# Fitting a minibinder to a winged helix protein

The target is a winged helix DNA-binding protein from Robbsia andropogonis, or possibly one domain of it.

Target sequence: MKSQQDPCTTNPSPRAASRYVNFLQTAQGRAPDANLPALDPVEERLLQVIILKNVAGERLGVRDVIHDETLGSSSMLHRRITAMRKKGWLQLDNTEDARRKRVALTEAAMQYLDWLGSCILDAAQ

The starting binder has 63 residues: QTVEEKAERLFQLRLRSALTGTATTEELEAEQRLFEEIYGEVSDDEMFAMWDAEDAGIDAALA

In silico complex, binder last:
Amino acid sequence: MKSQQDPCTTNPSPRAASRYVNFLQTAQGRAPDANLPALDPVEERLLQVIILKNVAGERLGVRDVIHDETLGSSSMLHRRITAMRKKGWLQLDNTEDARRKRVALTEAAMQYLDWLGSCILDAAQ
Amino acid sequence: QTVEEKAERLFQLRLRSALTGTATTEELEAEQRLFEEIYGEVSDDEMFAMWDAEDAGIDAALA
Repeated sequence: MKSQQDPCTTNPSPRAASRYVNFLQTAQGRAPDANLPALDPVEERLLQVIILKNVAGERLGVRDVIHDETLGSSSMLHRRITAMRKKGWLQLDNTEDARRKRVALTEAAMQYLDWLGSCILDAAQ
Repeated sequence: QTVEEKAERLFQLRLRSALTGTATTEELEAEQRLFEEIYGEVSDDEMFAMWDAEDAGIDAALA
């Protein structure tokens, strides 16, 4: 009798984990309309790190990324940044120091993030 | 000790890693140290140009 929930109020709403699963399914099963070439898993991880640091207010010099030992060797990271620039995901922006560049997402990459955001909104509803 | 000597050492380290498919922790640390010694004073544009040329040389050596 009392081993069950009372059935009559907001009962039972989906677990919060269900919404995360819905997001993964939506993001996994539908390609974005943006025409960016796919990233491999290393490049996806690198993109995520760049996004999170930019949101935290860090303006990443390209060498800050290349020297991040948690991501890999400088040689590998250089190749991956070059590949991601060629694919249209990343760009290097000028800074006040003419010798130094900052890593930024391209407009197309920002559109991809907008699409992921729509997946989140859909999954939350 | 010259930039050219350091660049040759870096190239050989990278070539060895490409040939073996592996790199030890010590090799990764040596790569990073040489990178900083060579590229610490050059512009980022020059760094990418030099690095792209080395990548082409490594690809040619492996062909």

The site spans helical residues from Val62 to Lys86, the strand residues Leu92 and Lys101, and loop residues including Arg99 and Arg100. It mixes positive charges with nonpolar patches. Every residue named here from position 62 upward is the target's, and lower numbers are the binder's.

All structures and binding outcomes below are computed predictions, with nothing measured.

## p.Asp44Trp

Asp44, in the binder's third helix, forms salt bridges with Arg63 and Arg100 and hydrogen bonds with the backbone of Arg99 and Lys101. What's the verdict on tryptophan here?

Unfavorable: weaker predicted binding. No reliable pose emerges. A bulky neutral ring probably suits these positive neighbors poorly.

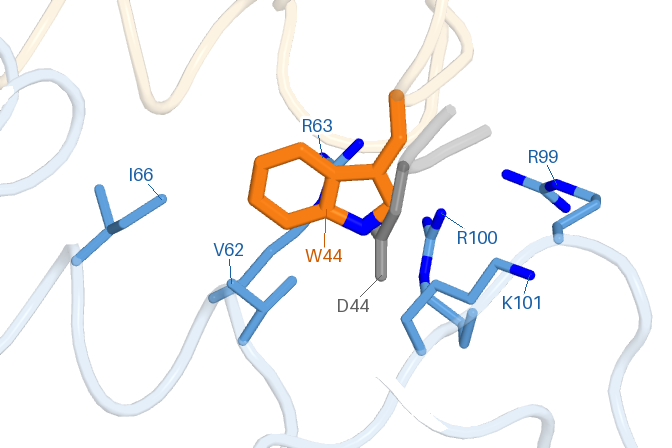
p.Asp44Trp overlaid on the earlier pose near Arg63, Arg100 and Lys101, with the old side chain gray, the new one orange and target residues blue. These views use one predicted model apiece and draw its polar contacts as dashes; a bond that most other predictions lack is treated as absent in the text.

## p.Tyr39Lys

Tyr39, in the second helix, hydrogen bonds to Arg63 through its backbone alone. Which direction does binding move with lysine?

Upward, in the prediction, and this becomes the running best. Lys39 keeps that bond and lies against Arg63 and Ile66, which may outweigh the charge repulsion. Elsewhere, Gln32 gains hydrogen bonds to Ser74 and Ser75, while Asp44 loses its bridge to Arg100.

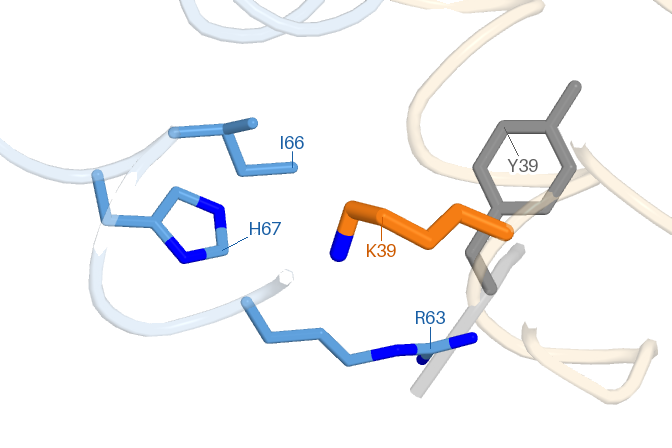
p.Tyr39Lys beside Arg63, Ile66 and His67.

## p.Arg14His

Arg14, in the first helix, sits near the similarly charged Arg79. What is histidine likely to do to binding?

Likely diminish it greatly. The complex cannot be placed with confidence, a result the old contact does not explain.

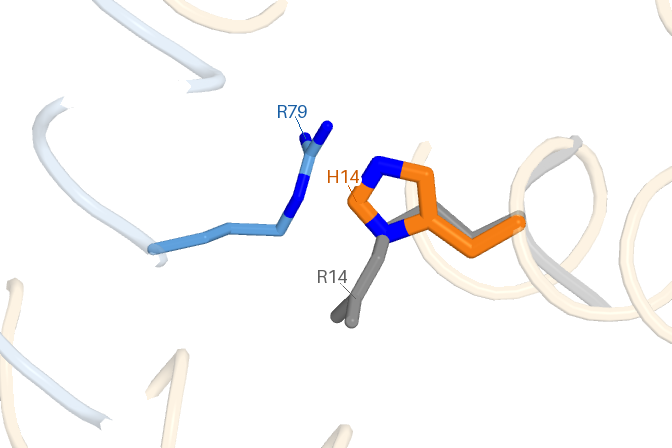
p.Arg14His overlaid on the earlier pose near Arg79.

## p.Asp55Thr

Asp55, in the third helix, pairs with Lys86 in the running best. Is threonine likely to make the binder stickier?

No, it is predicted to be less sticky. Thr55 makes no lasting target contact, and the lost charge pair is the likely cost.

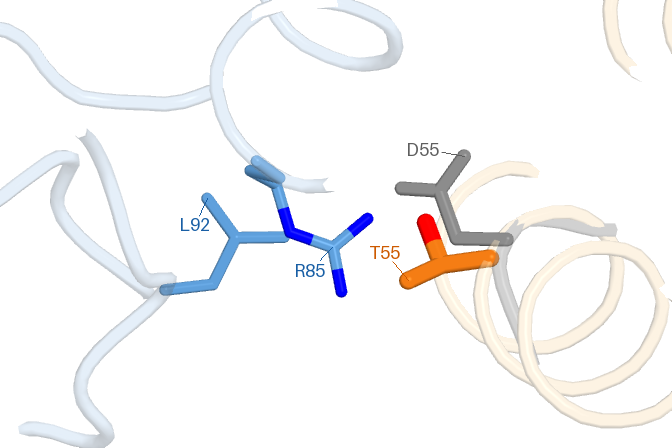
p.Asp55Thr near Arg85 and Leu92, with the old binder overlaid on the new pose.

## p.Phe35His

Phe35, in the second helix, rests against Ile66, Ser74, Ser75 and His78. Would you regret ordering histidine here?

Probably, since predicted binding gets worse. His35 loses Ile66, and Glu36 loses a hydrogen bond to His67. A smaller, polar ring seems to cover this patch less well.

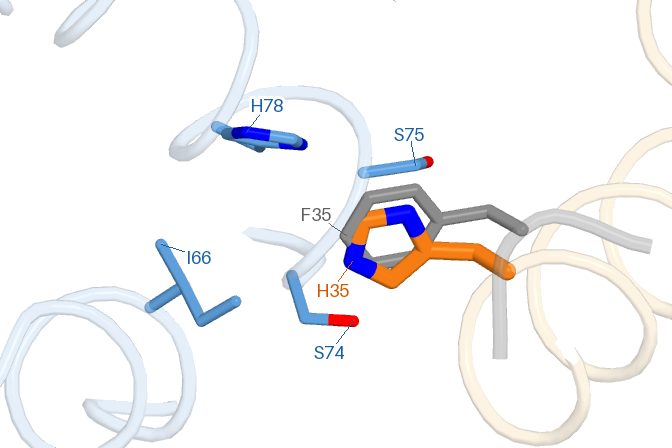
p.Phe35His among Ile66, Ser74, Ser75 and His78.

## p.Gln32Asn

Gln32, in the second helix, hydrogen bonds to Ser74 and Ser75. What's the verdict on shortening it to asparagine?

Favorable: stronger predicted binding, so the replacement joins Lys39 in the running best. The bonding partners stay the same and leave the gain unexplained, though a shorter side chain may be easier to hold still.

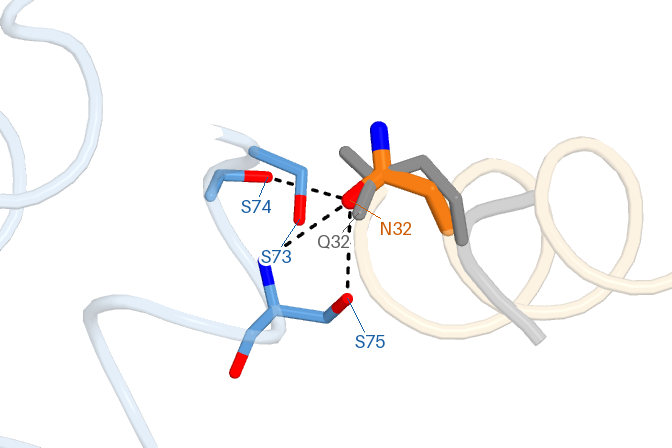
p.Gln32Asn beside Ser73, Ser74 and Ser75.

## p.Phe35Met

Phe35 still spans Ile66, both serines and His78. Which way does binding move with methionine?

Sharply downward, as modeled. Met35 retains only Ser75 and His78, and Asn32 loses hydrogen bonds to the serines. A flexible chain apparently cannot stand in for the broad ring.

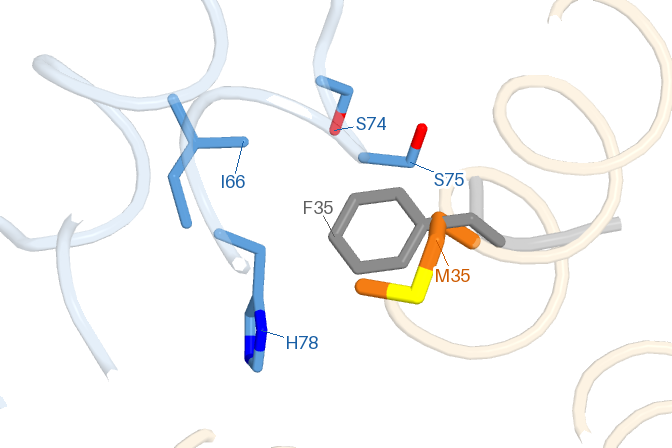
p.Phe35Met among Ile66, Ser74, Ser75 and His78.

## p.Phe48Leu

Phe48, in the third helix, nestles among Val62, His78, Ile81, Thr82, Arg85 and Leu92. What is leucine likely to do?

Likely weaken binding severely. No dependable pose is found. Leucine is nonpolar too, but may be too small to fill this space.

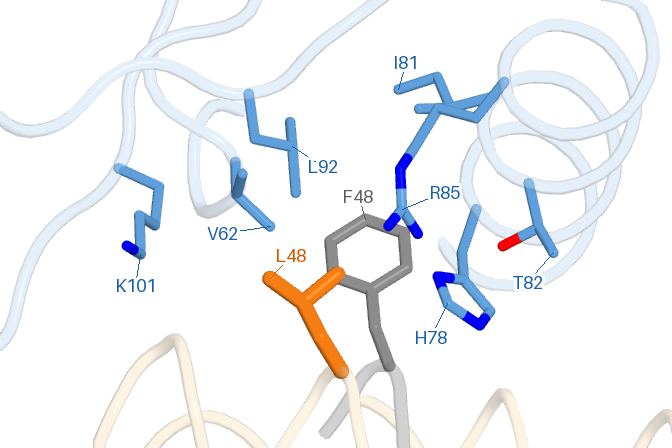
p.Phe48Leu near Val62, His78, Ile81 and Leu92.

## p.Phe48Asp

The pocket around Phe48 is largely nonpolar but includes His78 and Arg85. Is aspartate likely to make the binder stickier?

No, far less sticky by prediction. Asp48 hydrogen bonds to His78 and forms a salt bridge with Arg85, but these evidently cannot repay the lost nonpolar contact.

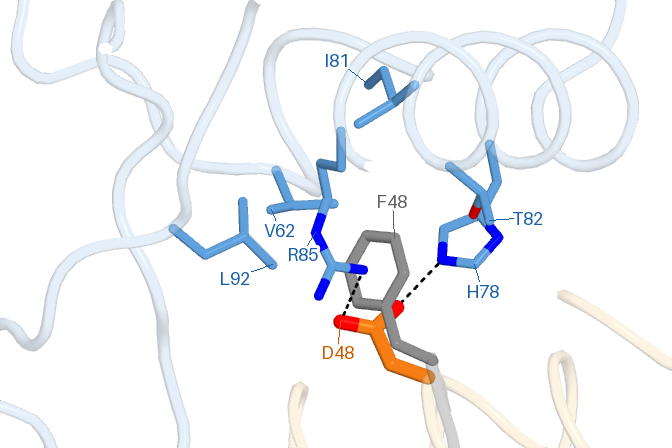
p.Phe48Asp near His78, Ile81, Arg85 and Leu92.

## p.Lys39Pro

Lys39 leans on Arg63 and Ile66, with its backbone bonded to Arg63. Would you regret ordering proline?

Probably, as predicted binding gets much worse. Only the backbone bond survives at this position, and Asn32 and Phe35 lose contacts too. Proline may distort the second helix.

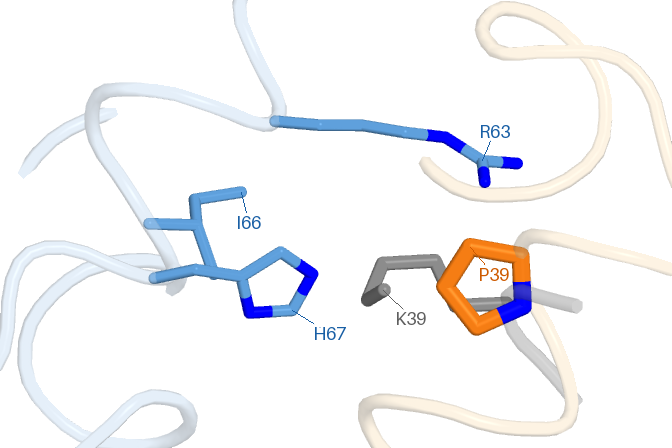
p.Lys39Pro beside Arg63, Ile66 and His67.

## p.Asp44Pro

Asp44 now pairs with Arg63, bonds backbone to backbone with Arg99, and touches Arg100 and Lys101. What's the verdict on proline?

Unfavorable: much weaker predicted binding. The pose becomes uncertain. Proline has neither the negative charge nor a backbone NH, and both may matter here.

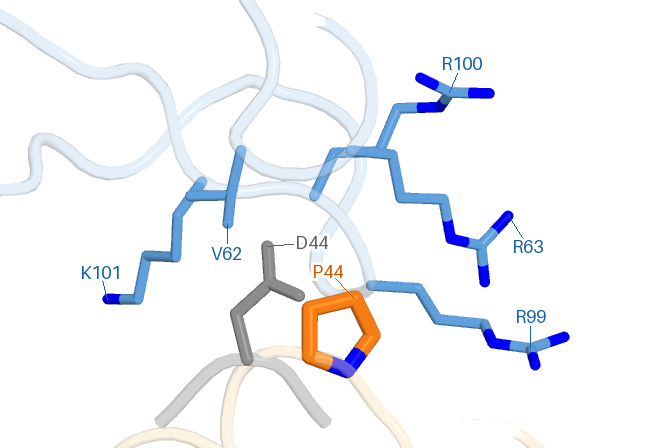
p.Asp44Pro near Arg63, Arg99, Arg100 and Lys101.

## p.Phe35Leu

Phe35 bridges the surface from Ile66 to His78. Which direction does binding move with leucine?

Steeply downward, the prediction says. No convincing arrangement emerges, suggesting that nonpolar character is insufficient without the ring's size and shape.

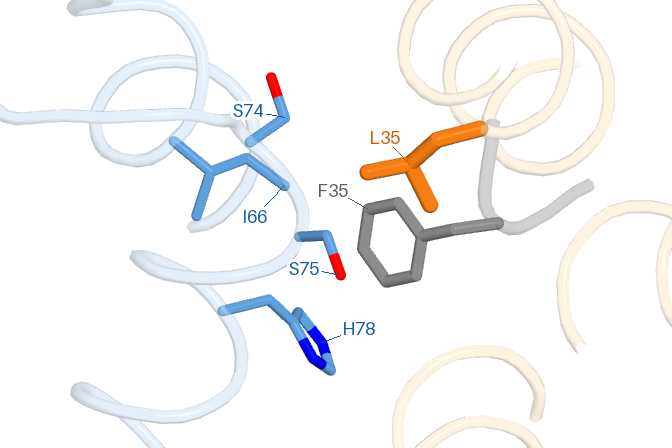
p.Phe35Leu near Ile66, Ser74, Ser75 and His78.

## p.Phe35Pro

Phe35 reaches that same surface from within a helix. What is proline likely to do to binding?

Likely diminish it greatly. The binder's placement is unresolved. Proline removes the aromatic surface and may also bend the helix.

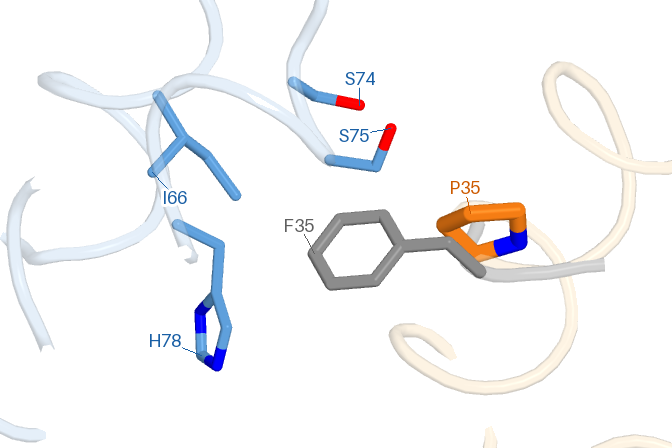
p.Phe35Pro overlaid on the earlier pose near Ile66, Ser74, Ser75 and His78.

## p.Val42Trp

Val42, in the loop between the second and third helices, bonds through its backbone to Arg63 and Arg99. Is tryptophan likely to make the binder stickier?

No, it is expected to be far less sticky. The pose shifts, Trp42 holds no consistent contact, and Asn32 lets go of the serines. The large ring may keep the loop from settling against the target.

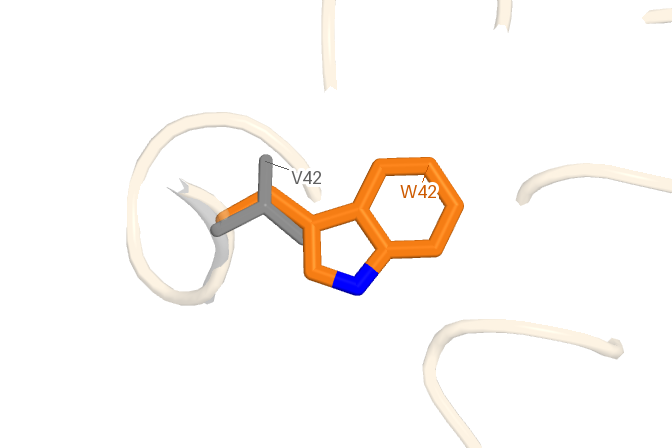
p.Val42Trp, with the old binder overlaid on the new pose and no target residue close enough to draw.

## p.Lys39Leu

Lys39 touches Ile66 and Arg63, bringing its positive charge near the arginine's. Would you regret ordering leucine?

No, predicted binding improves greatly, and Leu39 joins Asn32 in the running best. It loses Ile66 but keeps both the backbone bond and the side-chain contact with Arg63. The likely benefit is a snug fit without repulsion.

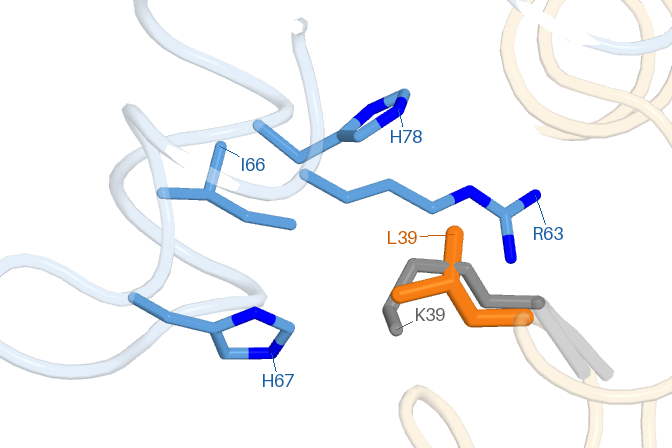
p.Lys39Leu near Arg63, Ile66, His67 and His78.

## p.Asp44Ile

Asp44 retains its salt bridge to Arg63 and its bonds to the backbone of Arg99 and Lys101. What's the verdict on isoleucine?

Unfavorable: far weaker predicted binding. Ile44 touches Val62, Arg63 and Lys101 but makes none of those polar links. As with tryptophan and proline, the missing carboxylate is a likely cause.

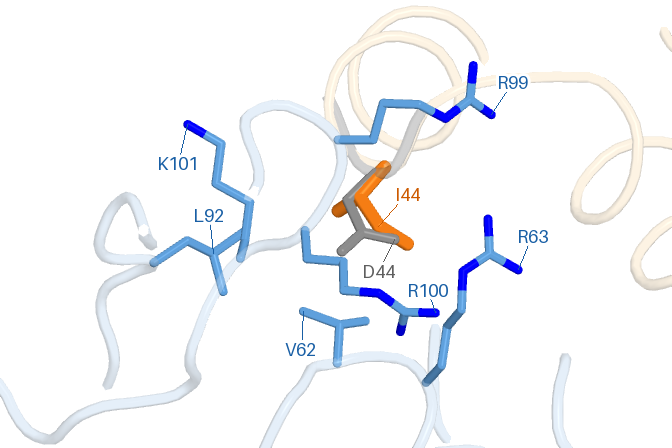
p.Asp44Ile near Val62, Arg63, Arg99 and Lys101.

## p.Glu31Met

Glu31, in the second helix, has no persistent target contact in the running best. Which way does binding move with methionine?

Nowhere; the prediction stays about flat, and Glu31 is kept. Met31 also stays clear of the target, which probably explains the indifference.

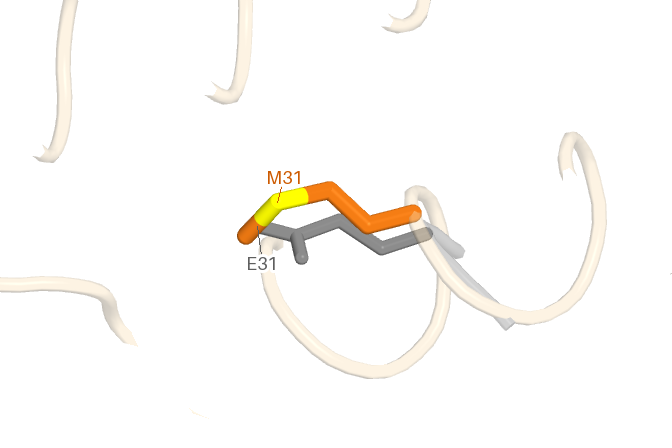
p.Glu31Met, with no target residue close enough to draw.

## p.Leu39Phe

Leu39 meets Arg63 with both backbone and side chain. What is phenylalanine likely to do?

Likely reduce binding sharply. Phe39 keeps only the backbone bond, as tyrosine did, while Asn32 and Phe35 lose their hold on Ser75. An aromatic ring seems to fit poorly against this arginine.

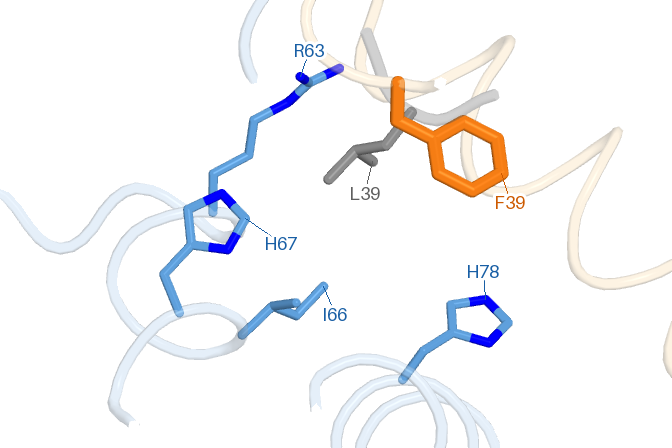
p.Leu39Phe near Arg63, Ile66, His67 and His78.

## p.Gly40Pro

Gly40, at the end of the second helix, only grazes Arg63. Is proline likely to make the binder stickier?

No, likely about unchanged, so Gly40 stays. Pro40 brushes Arg63 and Arg99, and may be tolerated because the helix is already ending.

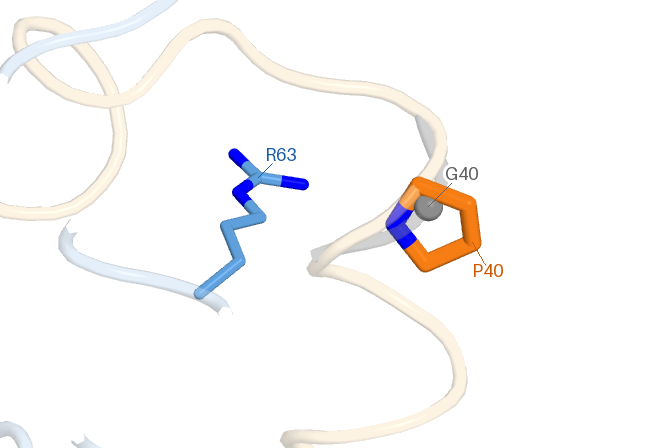
p.Gly40Pro beside Arg63.

## The resulting design

The overall best carries p.Gln32Asn and p.Tyr39Leu, the latter reached through lysine. It has a confidently modeled interface and is predicted to bind far better than the start.

Final sequence: QTVEEKAERLFQLRLRSALTGTATTEELEAENRLFEEILGEVSDDEMFAMWDAEDAGIDAALA

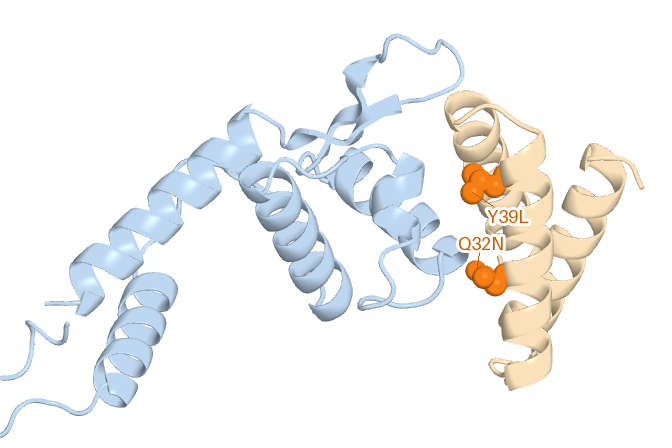
The final complex, with the target pale blue, the binder pale orange and the side chains that differ from the start as orange spheres.

## What this target wants

The predictions favor two phenylalanine anchors on the binder: Phe35 across Ile66, Ser74, Ser75 and His78, and Phe48 among Val62, His78, Ile81 and Leu92. Every substitute tried at either position fares worse.

Around them, the predictions favor Asp44 against Arg63 and the stretch from Arg99 to Lys101, a short amide at position 32 for the serines, and leucine at 39, which offers Arg63 an uncharged, nonaromatic surface. Asp55 and Arg14 are worth keeping, although the reason for Arg14 is unclear.

They argue against proline at 35, 39 or 44, aromatic rings at 39, tryptophan at loop position 42, and trading Phe48's nonpolar contact for a salt bridge. Positions 31 and 40 appear more forgiving, on the evidence of one replacement each.